# Substitutions in a nanobody against an OmpR/PhoB-type domain protein

The target is an OmpR/PhoB-type domain-containing protein from Enterobacterales.

Target sequence: MDKTIFGYYIEPDVYFDINKRMLVNVDKNIRSHSYSPVTLRETMFHLLVYLLENAKGNIISNSDILLNVWDNYGLSSSNQRLWQVMNALKIKLNSVGVTEDFIMRVESKGYYVRENLVNILYTNKKSSFAGNHSDADQVIY

Starting nanobody, numbered sequentially along the chain: QLQLVESGGGLVQAGGSMRLSCAASRNSDILFIGWHRQAPGKQRELVAKIIGDRTSYADSVKGRFTISRDNTKNTVYLQMNSLKVEDTAVYYCAAKDYFDYETYWGQGTQVTVSS

Modelled complex:
């Protein structure tokens, strides 16, 4: 019954590919947002995934983020590092067309994401084109 | 290339029901899929779409139309209930392809609602 997430679609036009760690604006009308795909480095990638998994409609504290994105990966953590990576993530999201209020800070409490902008993309593991796809191939380009 | 073929259109009396089908050449590597319509003299408009597990609808059809998907048949359906004369249009299936991020369209199927 469980499905595998291969990406997220962030309204209106941004696709986040988990395997490529990449944000892409998929609107062919590039006059509004002419840009290349943006690749996320490891900690920024883990931060975005953690927010998308846990902060939709819920406020996630700085300490939970630091634990799950830094400490559990063996990294030194601090609120200053969280702030720096979070701000850089917001800039990259905005550069591909995600609204500035997609990730919101609630002072003294933490962060949340706007749930109604996020669509989870699951693998269609049944492979309707069966025979040419392995499990690893379902999320390939 | 992703190919989409609509069927199920035709003539129906106001208040009636009709189901459109869109057969896709695959059900994988599609970012989203949905239905648009174009009435005579009007611009093509989005009617309903599926992205992941979430559906959304134009305000003019909410509560009357339902989009659904059968992945075993590579088919997306538009169930249209309580049809009105203003629903008369050519209905198009459209999907956003993962591989090239282009939108692919079917040929369209005519729906005519008579009073």
């Amino acid at each position: 019954m469980d499905k595998t997430i291969f990406g997220y679609y962030i309204e209106p036009d941004v696709y986040f590919d988990i395997n490529k760690r990449m944000l892409v604006n998929v609107d062919k009308n590039i006059r509004s947002h002419s840009y290349s795909p943006v690749t996320l480095r490891e900690t920024m990638f883990h931060l975005l995934v953690y927010l998308l998994e846990n902060a939709k409609g819920n406020i996630i504290s700085n300490s939970d983020i630091l634990l799950n994105v830094w400490d559990n990966y063996g990294l030194s953590s601090s609120n200053q590092r969280l702030w720096q990576v979070m701000n850089a993530l917001k800039i990259k999201l905005n550069s591909v067309g995600v609204t500035e209020d997609f990730i919101m800070r609630v002072e003294s409490k933490g962060y949340y994401v706007r749930e109604n902008l996020v669509n989870i993309l699951y693998t269609n593991k049944k492979s309707s084109f069966a025979g040419n796809h392995s499990d690893a191939d379902q999320v390939i380009y | 290339q992703l190919q989409l073929v609509e069927s199920g259109g035709g003539l129906v009396q106001a208040g009636g029901s009709m189901r459109l089908s869109c057969a896709a050449s695959r059900n994988s590597d599609i970012l989203f899929i949905g239905w648009h319509r174009q009435a005579p003299g009007k611009q093509r408009e989005l009617v309903a779409k599926i992205i992941g597990d979430r559906t959304s609808y134009a305000d003019s059809v909410k509560g009357r139309f339902t989009i659904s998907r059968d992945n075993t048949k590579n088919t997306v359906y538009l169930q249209m209930n309580s049809l009105k004369v203003e629903d008369t249009a050519v209905y198009y299936c459209a999907a956003k392809d993962y591989f090239d991020y282009e939108t692919y369209w079917g040929q369209g199927t005519q729906v005519t609602v008579s009073s």

All structures and outcomes here are computed predictions rather than measurements, and real binding may differ.

## Trial 1: I51→N

Q: What happens when I51, in the binder's CDR2, becomes asparagine?

A: Predicted affinity falls sharply, so the starting design remains the parent, the best design so far. I51 rests against target Y9 and N119, both in strands. With asparagine, the model cannot place the binder reliably. A polar amide probably makes a poor substitute for a branched hydrocarbon beside the tyrosine ring.

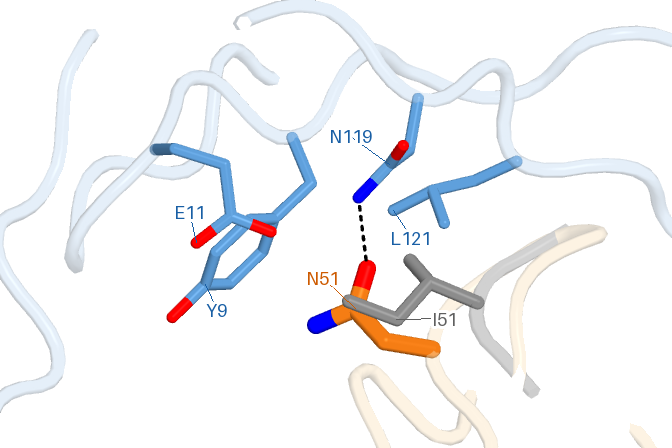
I51→N, with the old side chain in gray, the new one in orange and target Y9, E11, N119 and L121 in blue. Here and below, any dashes link polar atoms that lie close in one sampled model; a bond that most other predictions lack is treated as absent in the text.

## Trial 2: I51→H

Q: How does histidine fare at the same position?

A: I51→H brings a large predicted loss and is dropped. The packing against target Y9 and N119 gives way to an uncertain binding arrangement. Histidine can stack with tyrosine, but its flat, polar ring may fit this spot less well than isoleucine does.

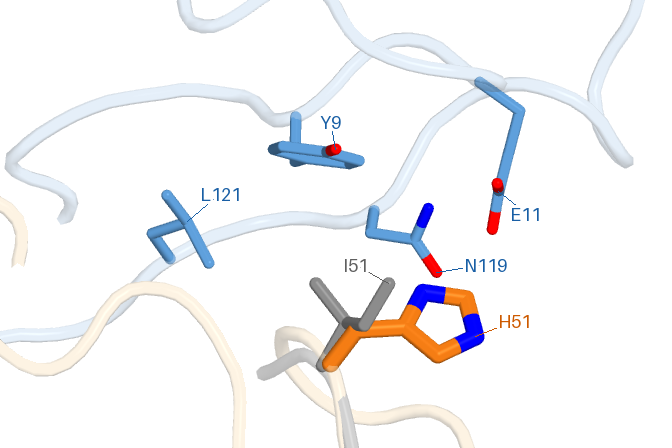
I51→H laid onto the parent's pose, with target Y9, E11, N119 and L121.

## Trial 3: L31→K

Q: What does lysine do in place of the binder's L31, in CDR1?

A: By the model, the variant is far less likely to bind, and the parent stands. L31 lies against Y15 on a target strand, whereas the lysine variant has no dependable pose. One plausible cost is drawing a charged group out of water and into a nonpolar contact.

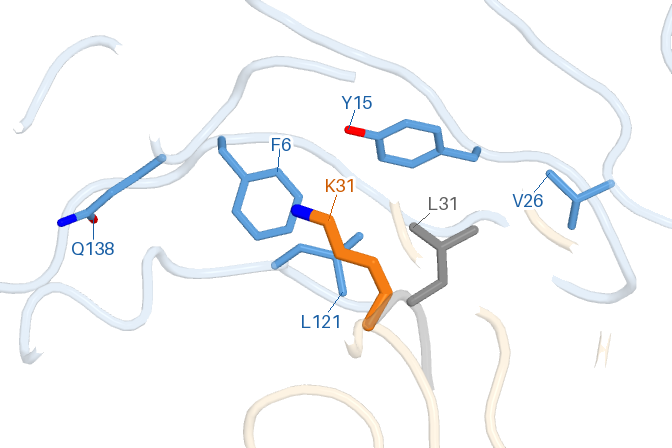
L31→K laid onto the parent's pose, with target F6, Y15, V26, L121 and Q138.

## Trial 4: I51→R

Q: What follows from putting arginine at binder position 51?

A: Computed binding goes down steeply, so I51 stays. Arginine could in principle pair with nearby target E11, but no trustworthy arrangement replaces the packing on Y9 and N119. Together with asparagine and histidine, this suggests that the site prefers a compact hydrophobic side chain.

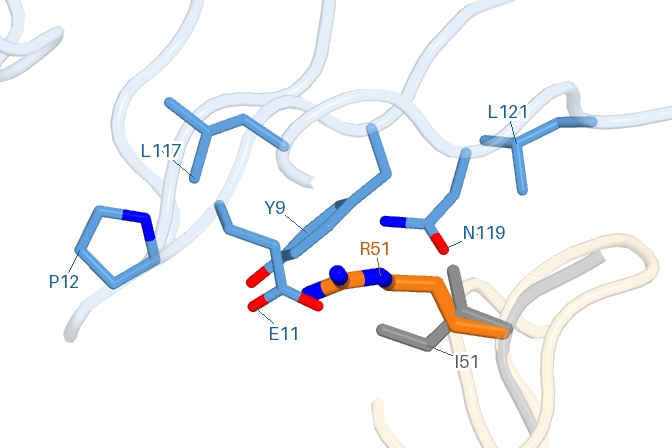
I51→R laid onto the parent's pose, with target Y9, E11, P12, L117, N119 and L121.

## Trial 5: D53→M

Q: How does the binder respond when D53, in CDR2, becomes methionine?

A: Predicted affinity is about the same, and the substitution is not kept. D53 only grazes target K3, I120 and Y122, while methionine settles against Y122 and Y141. The pose moves, bringing binder I30 and R69 against target I140, with R69 hydrogen bonding to its backbone. Added contacts evidently need not add up to a predicted gain.

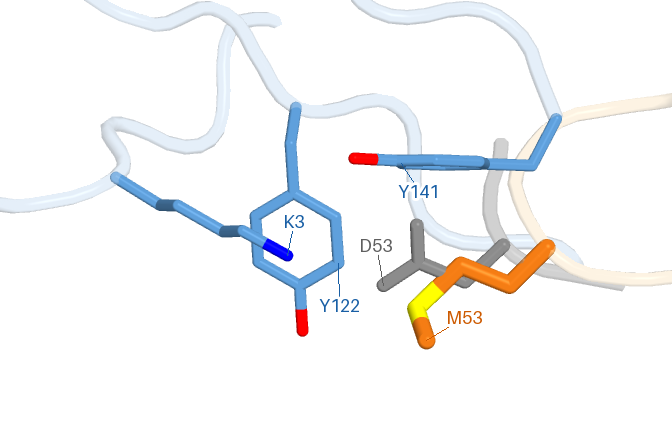
D53→M, with target K3, Y122 and Y141.

## Trial 6: Y101→V

Q: What is the effect of replacing Y101, in the binder's CDR3, with valine?

A: Predicted affinity is much lower, and Y101 stays. The tyrosine covers a largely hydrophobic patch formed by target Y15, V24 and V26. With valine, the model finds no convincing pose. Although valine is hydrophobic, it is probably too short to span that surface.

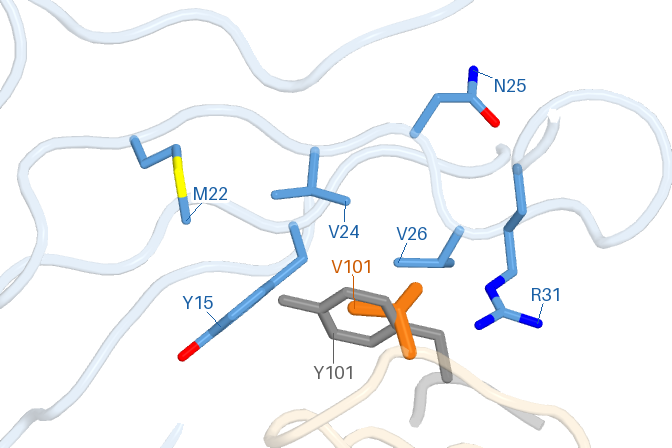
Y101→V, with target Y15, M22, V24, N25, V26 and R31.

## Trial 7: F99→Y

Q: F99→Y adds a hydroxyl to a ring in the binder's CDR3. What is the result?

A: Predicted affinity rises, and this variant becomes the parent. Neither ring keeps a steady contact with the target, although the binder changes its pose. The contacts do not explain the gain.

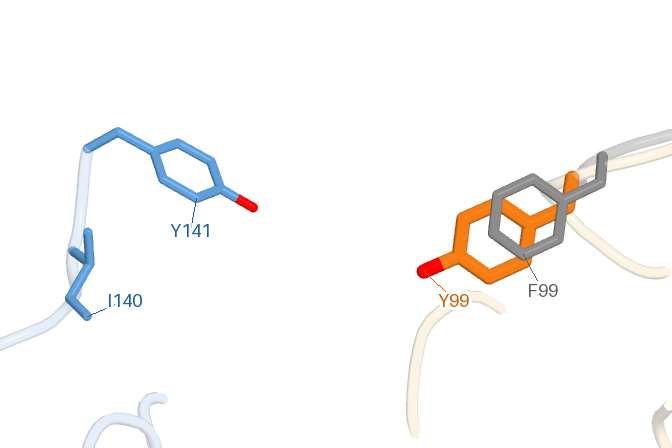
F99→Y, with target I140 and Y141.

## Trial 8: D100→T

Q: With Y99 in place, what happens when the neighboring binder residue D100 becomes threonine?

A: The result is a large predicted loss, so the parent keeps D100. The aspartate has no consistent partner on the target, yet with threonine the complex becomes uncertain. An effect on the shape of CDR3 is possible, but no direct contact accounts for it.

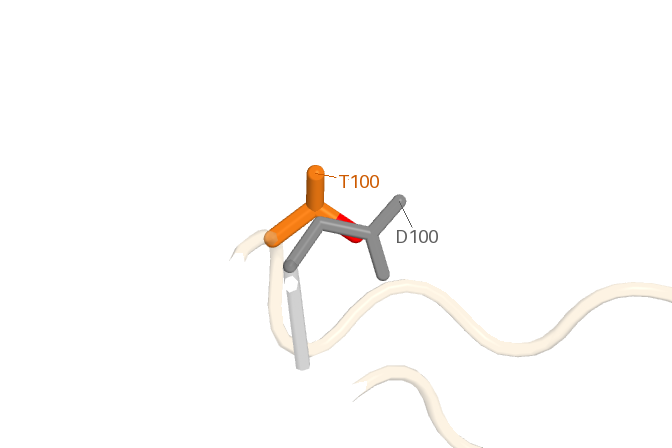
D100→T, with no target residue close enough to be drawn.

## Trial 9: K96→F

Q: What comes of exchanging K96, in the binder's CDR3, for phenylalanine?

A: Computed binding goes up, and K96→F joins F99→Y in the parent. Lysine donates a hydrogen bond to the backbone of target V26, whereas phenylalanine lies across Y15, V24 and V26. An aromatic ring probably suits this hydrophobic patch better than a charged chain does.

The pose also adjusts. Binder L31 moves from target Y15 to Y9, binder F32 leaves Y9, and binder K49 gains a hydrogen bond to the backbone of target P12. The hydrogen bond to target D17 passes from binder Y98 to Y101, so the gain may reflect more than the new ring's own contacts.

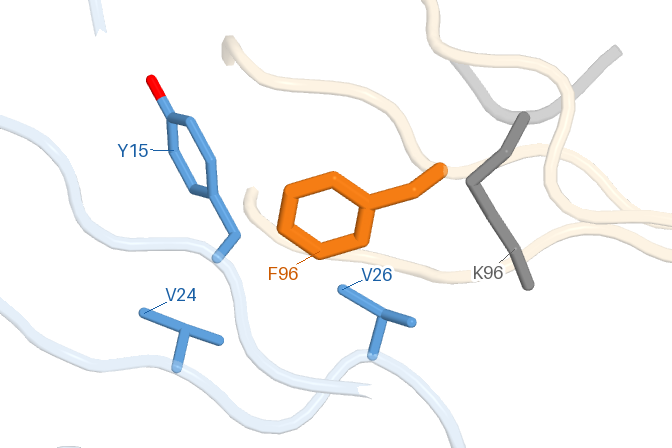
K96→F, with target Y15, V24 and V26.

## Trial 10: D53→N

Q: What happens when the binder's D53 becomes its neutral counterpart, asparagine?

A: Predicted affinity is lower, and D53 stays. Either residue merely brushes target Y141, and the differences lie elsewhere. Binder L31 gains packing on target Y15, F32 on target V26, and K49 hydrogen bonds to target Y9. Meanwhile, binder I51 leaves target N119, and binder R54 loses both its packing on N116 and its hydrogen bond to the E115 backbone.

Those CDR2 losses may outweigh the additions. Removing the charge is a doubtful explanation by itself, since methionine is tolerated here in an earlier parent.

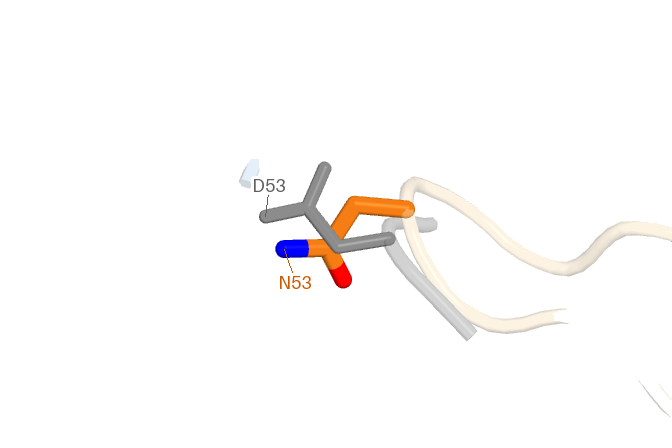
D53→N, with the parent laid onto the new pose and no target residue near enough to be drawn.

## Trial 11: Y98→K

Q: How does lysine compare with Y98 in the binder's CDR3?

A: Y98→K makes the nanobody less likely to bind, by the model, and is set aside. Both side chains lie against target F6 and Y15, but a flexible, charged chain probably matches these rings less well than tyrosine does. The pose changes too, with binder R54 trading its packing on target N116 for a hydrogen bond to N119.

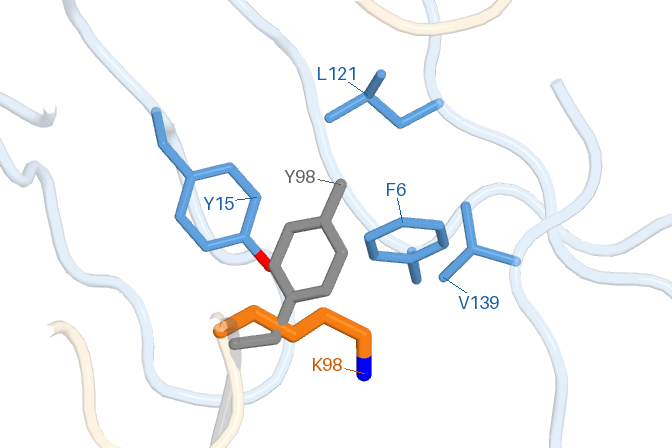
Y98→K, with target F6, Y15, L121 and V139.

## Trial 12: L31→M

Q: What does methionine do at binder position 31?

A: Computed binding goes down, so leucine is retained. L31 contacts target Y9, while methionine reaches F6, L121 and V139 in an altered pose. Binder F32 picks up target Y15 and L121, and binder K49 forms a salt bridge with target D13.

As in trial 10, however, binder I51 loses target N119, and binder R54 loses its contacts with E115 and N116. The recurrence suggests that CDR2's hold on this part of the target matters.

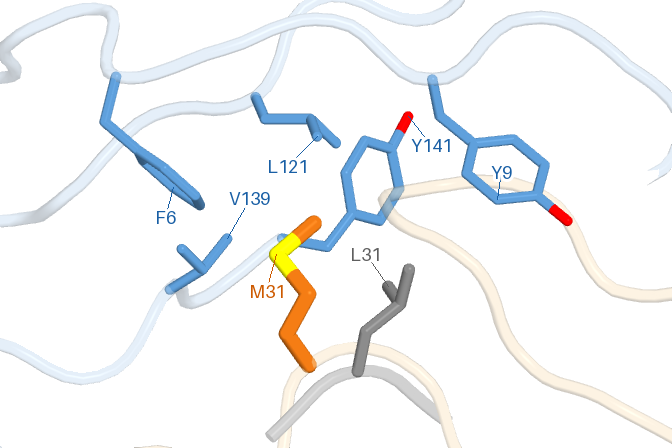
L31→M, with target F6, Y9, L121, V139 and Y141.

## Trial 13: D100→T

Q: What does D100→T do in the parent that carries F96 and Y99?

A: It gives a predicted gain and is carried forward. Neither aspartate nor threonine holds a lasting contact with the target, so the cause is unclear. The same substitution produces a large predicted loss in trial 8, and the two parents differ only by K96→F. Its effect therefore depends on position 96, perhaps through the shape or charge balance of CDR3.

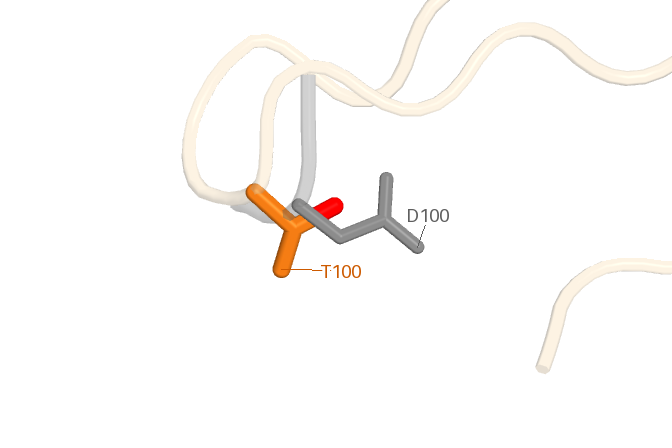
D100→T, with no target residue within drawing range.

## Trial 14: F96→M

Q: What happens when the binder's F96 becomes methionine?

A: Predicted affinity falls a long way, and the parent is unchanged. Phenylalanine covers target Y15, V24 and V26, but methionine meets target N29 and I30 instead.

As the binder repositions, its L31 leaves target Y9 and L121 for Y15, and its I33 loses target V26. New packing between binder F32 and target I30, and a salt bridge from binder R54 to target E11, do not compensate. With both lysine and methionine ranking below phenylalanine, the patch seems to favor a broad, rigid ring.

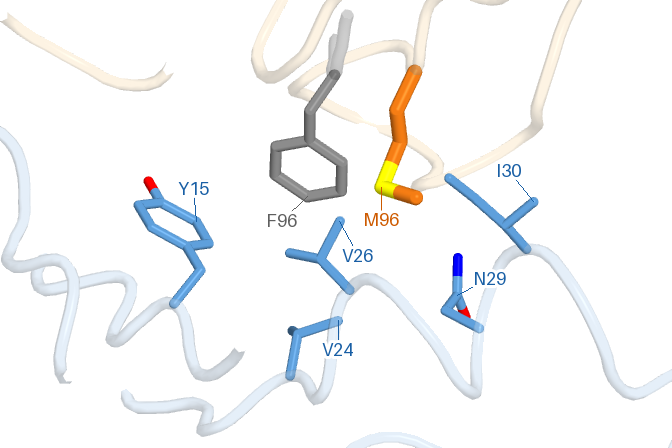
F96→M, with target Y15, V24, V26, N29 and I30.

## Trial 15: Y101→M

Q: What is the effect of methionine in place of the binder's Y101?

A: Computed binding goes down markedly, so tyrosine stays. Methionine touches the same target residues, Y15, D17, K20, M22 and V24. However, the hydrogen bond to target D17 disappears, as does the one between the residue's own backbone and target K28.

Valine also brings a large predicted loss in trial 6, before Y101 has these bonds. Both the ring's shape and its hydroxyl therefore probably contribute.

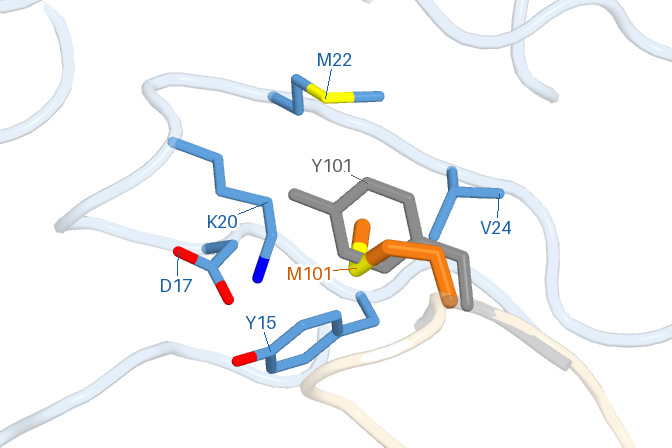
Y101→M, with target Y15, D17, K20, M22 and V24.

## What the predictions favor

The best design of the series comes from trial 13 and carries K96→F, F99→Y and D100→T. Its predicted affinity is far higher than that of the starting nanobody, and its interface is modelled with confidence.

Final sequence: QLQLVESGGGLVQAGGSMRLSCAASRNSDILFIGWHRQAPGKQRELVAKIIGDRTSYADSVKGRFTISRDNTKNTVYLQMNSLKVEDTAVYYCAAFDYYTYETYWGQGTQVTVSS

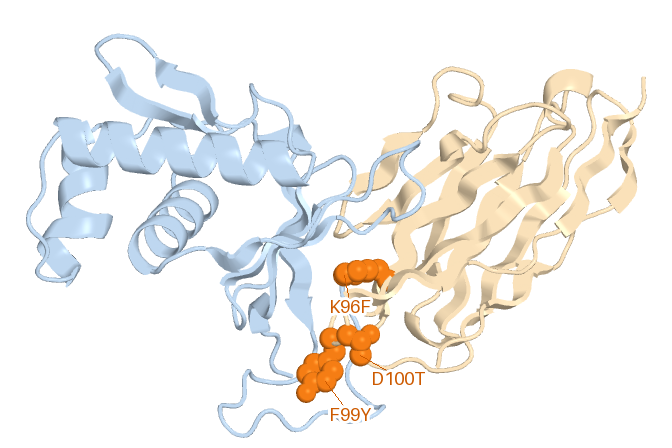
The whole final complex, with the target in pale blue, the binder in pale orange and the side chains that differ from the start as orange spheres.

The predictions favor aromatic CDR3 residues around target Y15. Binder F96 covers the patch of Y15, V24 and V26, while Y98 lies against target F6, Y15 and V139. Binder Y101 combines broad packing with a hydrogen bond to target D17. Tyrosine at binder position 99 is also preferred and, in the final complex, touches target H133 and bonds through its backbone to K20. Threonine at 100 is favored with F96 but strongly disfavored with K96.

Around target Y9, the model prefers branched hydrophobic side chains, namely binder L31 and I51. Polar contacts flank them: binder K49 forms a salt bridge with target E11, and binder R54 hydrogen bonds to the backbone of the helical E115 and N116, although neither binder position is tested directly.

The predictions argue against polar or charged residues at binder position 51, lysine or methionine at 31, and giving up the rings at 96, 98 or 101. They also suggest avoiding substitutions that add contacts elsewhere while loosening CDR2's hold on target E115, N116 and N119.